Researcher: Which surface does this nanobody cover on its target, a DUF3887 domain-containing protein?

Target sequence: MSFSTVDFKVFEKKLASAVDSAGSLDEIEAWLRAQQGVKSVQLTDYLMKSNPPQREFIVEFKMQNGSTVKKIVNIFDLGNRQFEFHELRDE

Starting nanobody: EVQLVESGGGLVQTGDSLRLSCAASGSDIADYSMAWFRQAPGKQRELVARVPPSGKAGYADFAKVRFTISRDTAKQTVYLQMSSLRPEDTAVYYCAVFADGRLYWGQGTQVTVSS

Co-folded model of the target and the binder:
């Protein structure tokens, strides 16, 4: 059993650090898939035309009570293989 | 709220060096990614350089050889050292910070490189 509400705040900090070090969206996706309690990861085709633009992952989490939760991860794409974490939000 | 003030821009000649500074207030920049972007007239704002708290500095291809980003956390200041400047480097240069899921911009400093 992997996630409680408090665990998402800890996960966010780890995710932000991983995104800081990533050199591609594939690396971010691989990091997400490797985390305990993550059931699935999907990079969507959606490109949010903010400045800088954003990409998004749909991530499913296994909760301690046995249920699953979907959340959205938004990532700034800065160009030149540079990324910054923006948010983890409810679907 | 983080506030950023850029300085050090100006008119220089091709081949000159110039150091831009970005003074930050309202939060400790040691914990955040800092970046420089630039925007030339009629063009989109583009990344120049970035320094995350936990990683190595990253550069746009045009900047890799000629520009260096650094930070001085004691002074709460981020620098962009630019060398071998060319007319195509003419732009407004913006400091940015990524703090707590938000992006904050400075007002920009103009750099103009004459031939």

Modeller: It lies across the target's strands, from Phe76 and Leu78 to Gln82 through His86, and reaches helical Asp20 and the loop residues Pro52 and Asn80. The site mixes hydrophobic patches with acidic side chains. Numbering is sequential along each chain, without an antibody scheme. All structures and binding outcomes here are computed, not measured. Each candidate is compared with the reference, the best design so far.

Researcher: What does L103Y do in the binder's CDR3?

Modeller: Predicted binding is greatly reduced. Leu103 rests against the target's Pro52 and Phe76, whereas tyrosine keeps Pro52 but trades Phe76 for Leu78. The binder's Phe98 also shifts, losing Leu78 and meeting Phe85. The larger ring probably crowds this hydrophobic patch.

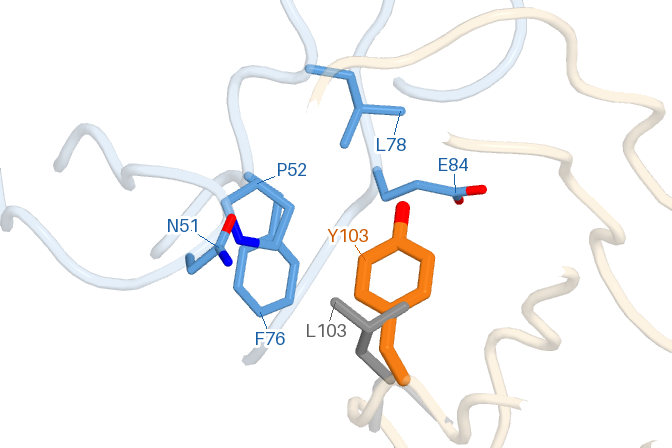
L103Y near the target's Pro52, Phe76 and Leu78, with the old side chain gray, the new one orange and target residues blue. Only one of the repeated predictions is pictured each time, with dashes for its possible hydrogen bonds; the discussion ignores those that don't recur across predictions.

Researcher: How about G58T in CDR2 together with G101E in CDR3?

Modeller: The pair comes out far behind in the prediction. Thr58 gains a hydrogen bond to the target's Gln82, but Gly101's backbone bond to the target's His86 disappears, and the new glutamate sits near the target's Glu12 and Glu87. The binder's Arg50 also loses its bond to the backbone of the target's Phe83. Charge repulsion is a plausible cause, though neither edit is tested alone.

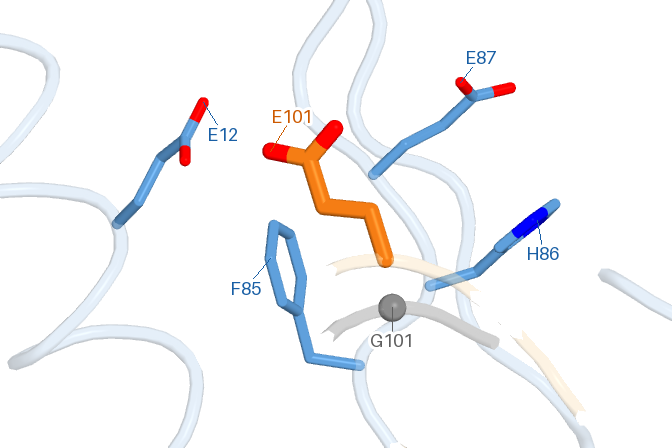
G101E beside the target's Glu12, His86 and Glu87.

Researcher: And D100R with R102S, both in CDR3?

Modeller: Predicted affinity increases, and this candidate becomes the reference. Neither original residue holds a lasting contact with the target. Now Arg100 lies against the target's Phe85 and Ser102 grazes its His86, although the binder's Leu103 lets go of the target's Pro52. Arginine offers a long surface to an aromatic ring and may suit the acidic surroundings better than aspartate, but the credit belongs to the pair.

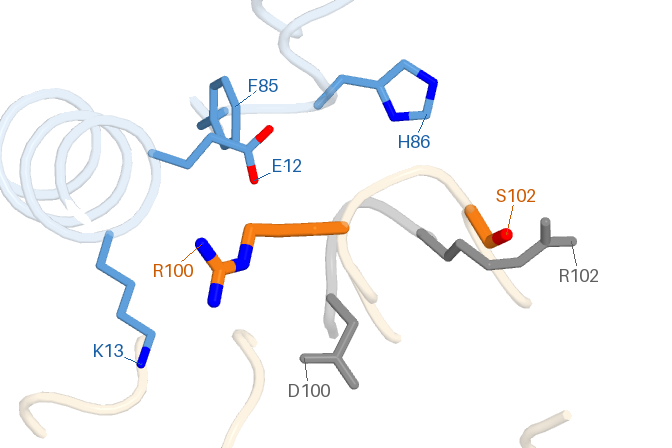
D100R and R102S with the target's Glu12, Phe85 and His86.

Researcher: What happens with S33H in CDR1?

Modeller: It is predicted to be strongly deleterious. Ser33 hydrogen-bonds to the target's Glu84. Histidine bonds to and presses against both Glu84 and Asp20, while the binder's own Pro52 loses contact with Asp20. The added contacts do not explain the decline, though the ring may be too bulky here.

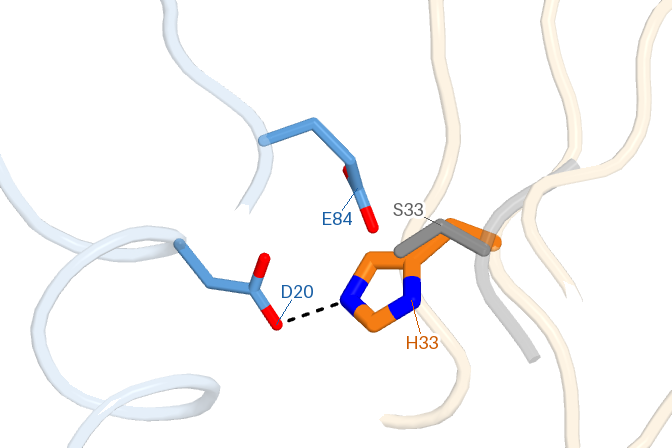
S33H with the target's Asp20 and Glu84.

Researcher: What about Y59G in CDR2 plus G101D?

Modeller: Predicted affinity decreases sharply. Two backbone hydrogen bonds vanish, from Tyr59 to the target's Gln82 and from Gly101 to its His86. Gly59 only skims the target's Asn80 and Gln82, and Asp101 finds no stable partner. Glycine might loosen CDR2, and aspartate might disturb CDR3, but their effects cannot be separated.

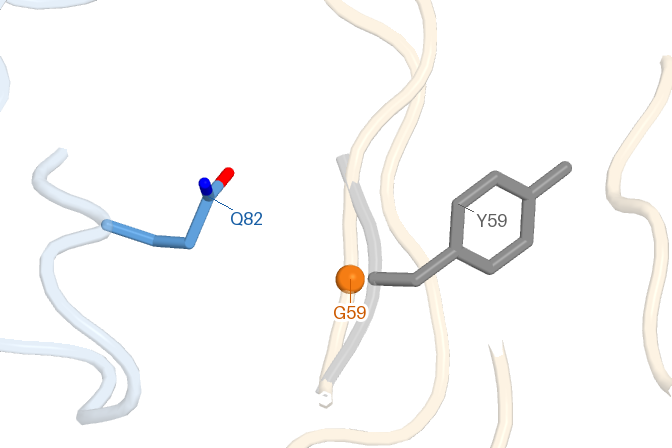
Y59G next to the target's Gln82.

Researcher: How does F98I with G101R fare in CDR3?

Modeller: These edits are predicted to impair binding severely, and the nanobody has no reliable placement on the target. In the reference, Phe98 spans the target's Phe76, Leu78 and Glu84, while Gly101 bonds backbone to backbone with its His86. Losing the broad ring or the glycine's flexibility could each matter.

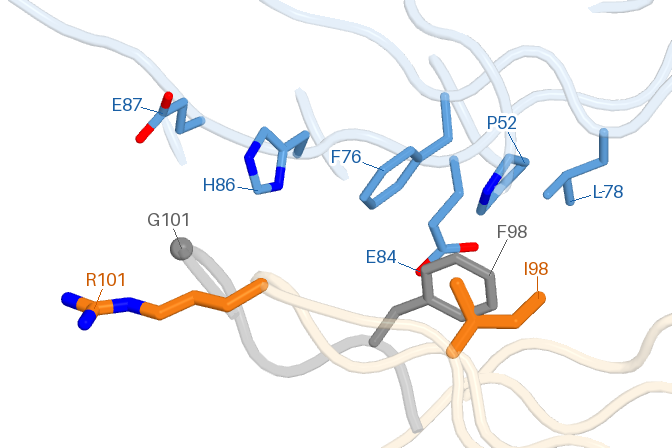
F98I and G101R with the target's Phe76, Leu78, Glu84 and His86.

Researcher: What does G58L do?

Modeller: Predicted binding is improved, so Leu58 joins Arg100 and Ser102 in the reference. Glycine lightly brushes the target's Gln82, and leucine brushes Asp20 as well. The binder's Arg50 now leans on the target's Leu78 and hydrogen-bonds to Gln82 instead of resting against it. Leucine may fill spare room and help position that arginine, since its own contacts are faint.

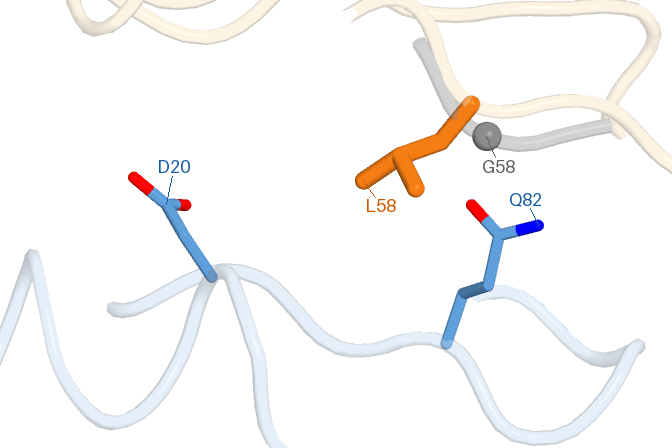
G58L near the target's Asp20 and Gln82.

Researcher: And K56R, also in CDR2?

Modeller: It is predicted to be about neutral, and the reference keeps Lys56. Neither side chain engages the target consistently, and both are positive, which fits the lack of effect.

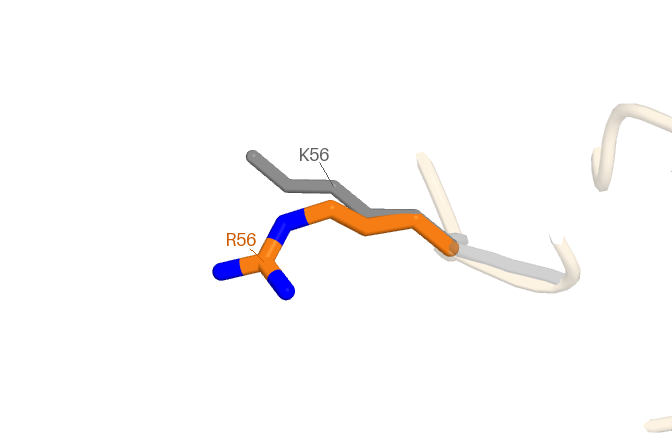
K56R, with no target residue close enough to be drawn.

Researcher: What about F98R?

Modeller: Predicted affinity decreases steeply, and the modelled complex becomes too uncertain to assign new contacts. The edit replaces the ring that covers the target's Phe76, Leu78 and Glu84. Arginine could in principle pair with Glu84, but this spot appears to need hydrophobic cover more than charge.

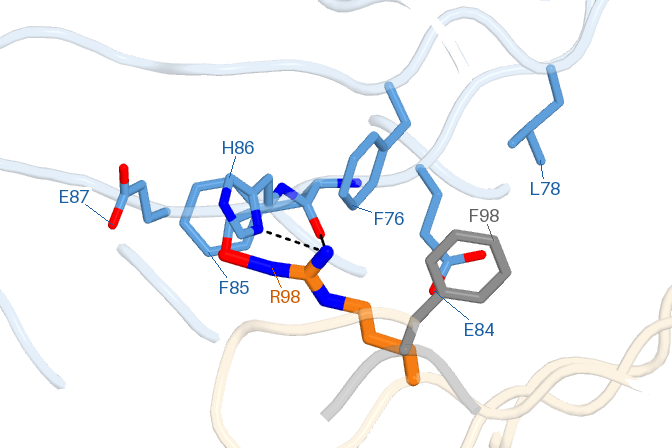
F98R with the target's Phe76, Leu78 and Glu84.

Researcher: How does S102N compare?

Modeller: It comes out far behind in the prediction. Serine's light touch on the target's His86 is lost, and asparagine makes no lasting contact in its place. So small a change hardly explains so large a drop. An effect on the shape of CDR3 is possible.

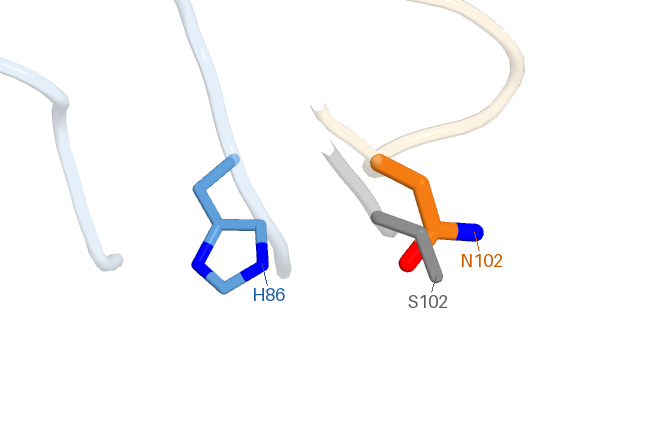
S102N near the target's His86.

Researcher: What does S33D do?

Modeller: Predicted binding is greatly reduced, with no dependable docking arrangement. Serine's hydroxyl can donate a hydrogen bond to the target's Glu84. Aspartate normally cannot, and it would bring negative charge toward both Glu84 and Asp20, so repulsion is likely.

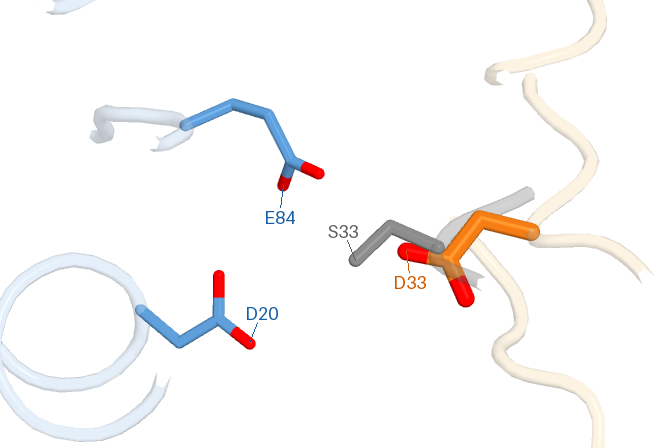
S33D with the target's Asp20 and Glu84.

Researcher: And R50I in CDR2?

Modeller: That edit is predicted to be strongly deleterious. Arg50 forms salt bridges with the target's Asp20 and Glu84, hydrogen-bonds to Gln82 and the backbones of Asp20 and Phe83, and leans on Leu78. Short, uncharged isoleucine only grazes Leu78, Gln82 and Glu84. The binder's Leu58 settles against Gln82, which apparently cannot replace that polar network.

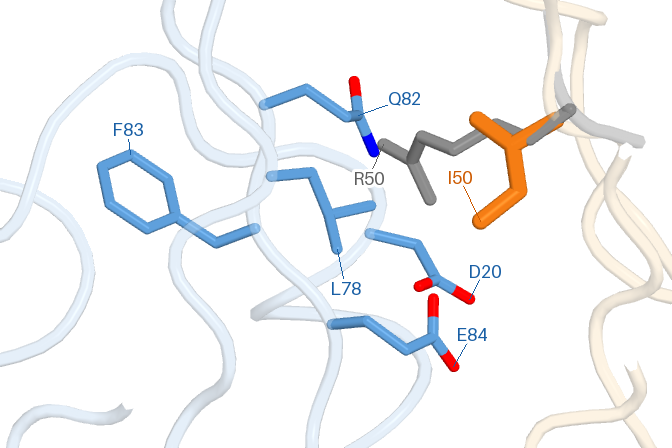
R50I among the target's Asp20, Leu78, Gln82, Phe83 and Glu84.

Researcher: What happens with S102D?

Modeller: Predicted affinity decreases. Aspartate skims the target's His86 just as serine does, so the direct contacts offer little explanation. Negative charge may be unwelcome near this acidic surface, but it cannot be the whole story, since neutral asparagine fares worse in the prediction.

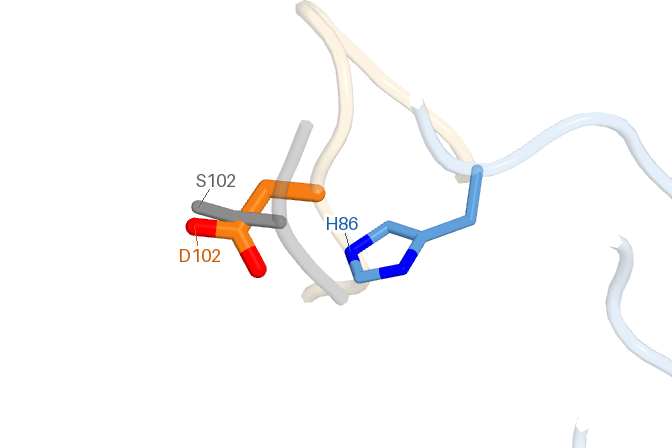
S102D beside the target's His86.

Researcher: How about R50G?

Modeller: It is predicted to impair binding severely, and no trustworthy bound position emerges. Glycine has no side chain to bridge the target's Asp20 and Glu84. Together with the isoleucine result, this suggests that arginine's reach and charge tie the target's helix and strand to the binder.

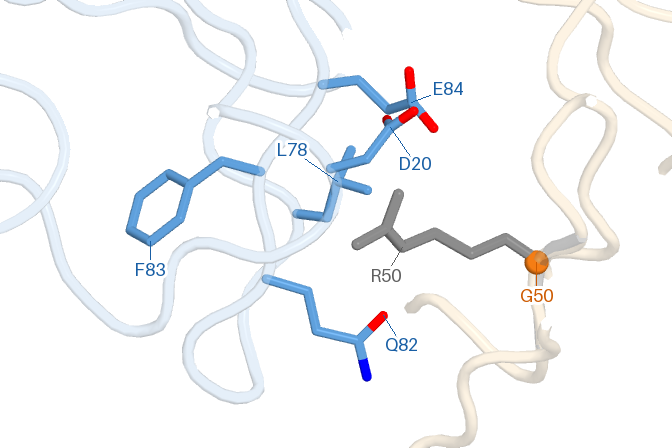
R50G laid onto the reference's pose, with the target's Asp20, Gln82, Phe83 and Glu84.

Researcher: What about S102R combined with L103I?

Modeller: The combination comes out behind in the prediction. The restored Arg102 touches the target's His86 only lightly, like serine. Ile103 keeps leucine's contact with the target's Phe76 and adds its Pro52. Nothing in these contacts explains the decline, and either edit could be responsible.

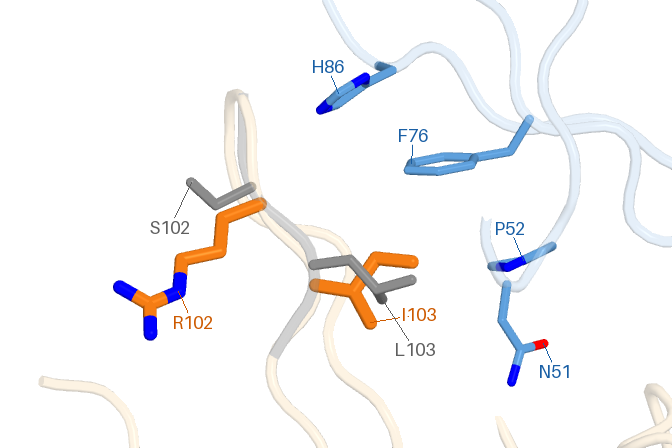
L103I and S102R with the target's Pro52, Phe76 and His86.

Researcher: And S33D together with L58I?

Modeller: Predicted affinity decreases sharply, and the nanobody's placement is uncertain. The edits replace Ser33, which bonds to the target's Glu84, and Leu58, which brushes its Asp20 and Gln82. S33D has this effect alone, so the candidate says little about isoleucine at 58.

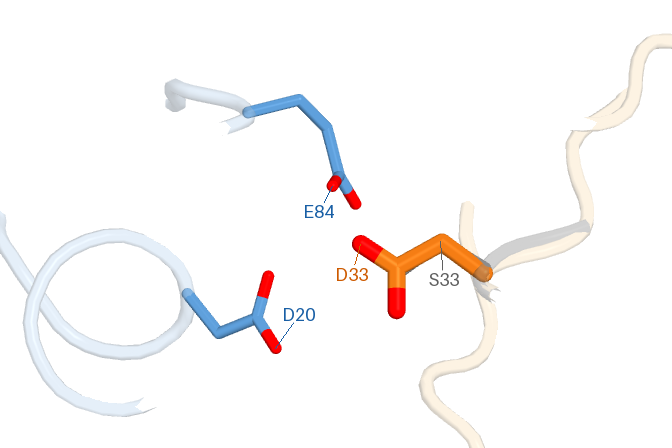
S33D laid onto the reference's pose, near the target's Asp20 and Glu84.

Researcher: What does S102I do?

Modeller: Predicted binding is reduced. The faint contact with the target's His86 goes, and two framework contacts go with it: the binder's Phe37 leaves the target's Pro52, and its Leu47 leaves the target's Leu78. Every replacement tried for Ser102 is larger, so the loop may sit best with a small residue here.

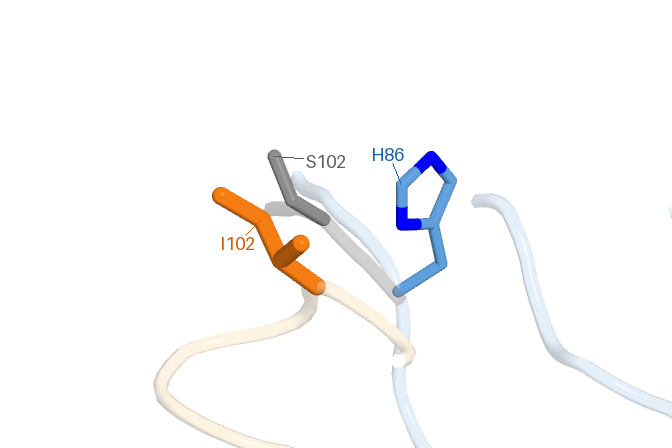
S102I near the target's His86.

Researcher: How does L103V fare?

Modeller: It is predicted to be deleterious. Valine still meets the target's Phe76. The binder's Phe98 gains contact with the target's Pro52, and its Trp105 lies against and hydrogen-bonds to the target's Asn51. These gains do not account for the outcome. With tyrosine also behind, leucine's size and shape may simply fit best.

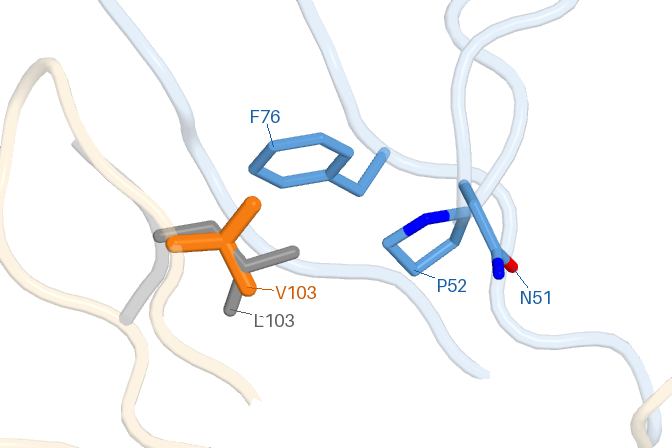
L103V with the target's Asn51, Pro52 and Phe76.

Researcher: What about I29V in CDR1?

Modeller: Predicted binding is improved, and this candidate becomes the reference. Neither isoleucine nor valine makes a persistent contact with the target, but the binder's Arg100 now also rests against the target's Glu12. Trimming one methyl group may let the loops settle differently, though the contacts do not show how.

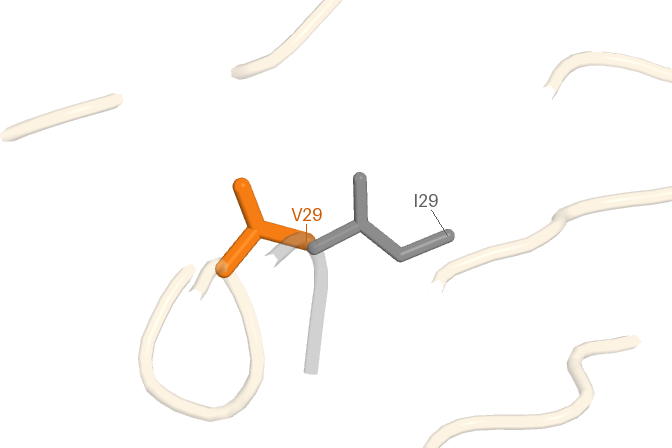
I29V, with no target residue near enough to be drawn.

Researcher: Which design is best overall?

Modeller: The one carrying I29V, G58L, D100R and R102S. It comes out far ahead of the starting nanobody in the prediction, with a confidently modelled interface.

Final nanobody: EVQLVESGGGLVQTGDSLRLSCAASGSDVADYSMAWFRQAPGKQRELVARVPPSGKALYADFAKVRFTISRDTAKQTVYLQMSSLRPEDTAVYYCAVFARGSLYWGQGTQVTVSS

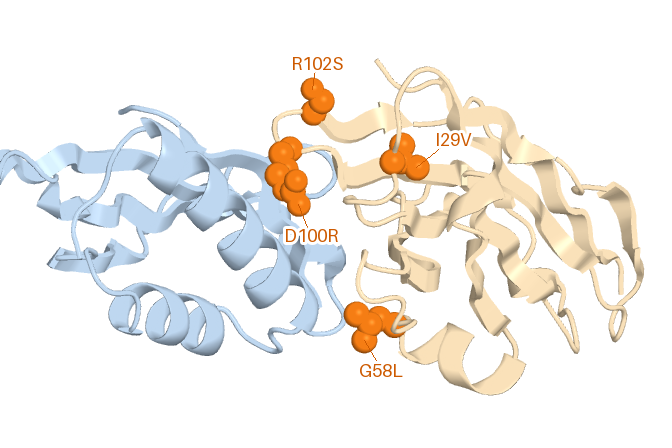
The whole final complex, with the target pale blue, the binder pale orange and the side chains that differ from the start as orange spheres.

Researcher: So what does this target want from a binder?

Modeller: The predictions favor arginine at binder position 50, bridging the target's Asp20 and Glu84, and a small hydrogen-bond donor, serine, at 33 facing the same acids. They favor phenylalanine at 98 and leucine at 103 over the hydrophobic patch around the target's Phe76 and Leu78, flanked by the framework's Phe37 and Leu47. Backbone bonds from the binder's Tyr59, Asp61 and Gly101 hold the target's Gln82, Asn80 and His86, although positions 59 and 101 are only edited in pairs and 61 is untested. Arg100 with Ser102, Leu58 and Val29 add predicted gains.

The predictions argue against acid or bulk at 33, stripping the arginine from 50, charge at 98, enlarging 102 and resizing 103. More tentatively, they disfavor replacing Gly101. Extra contacts alone are a poor guide, since several candidates gain them while predicted affinity decreases.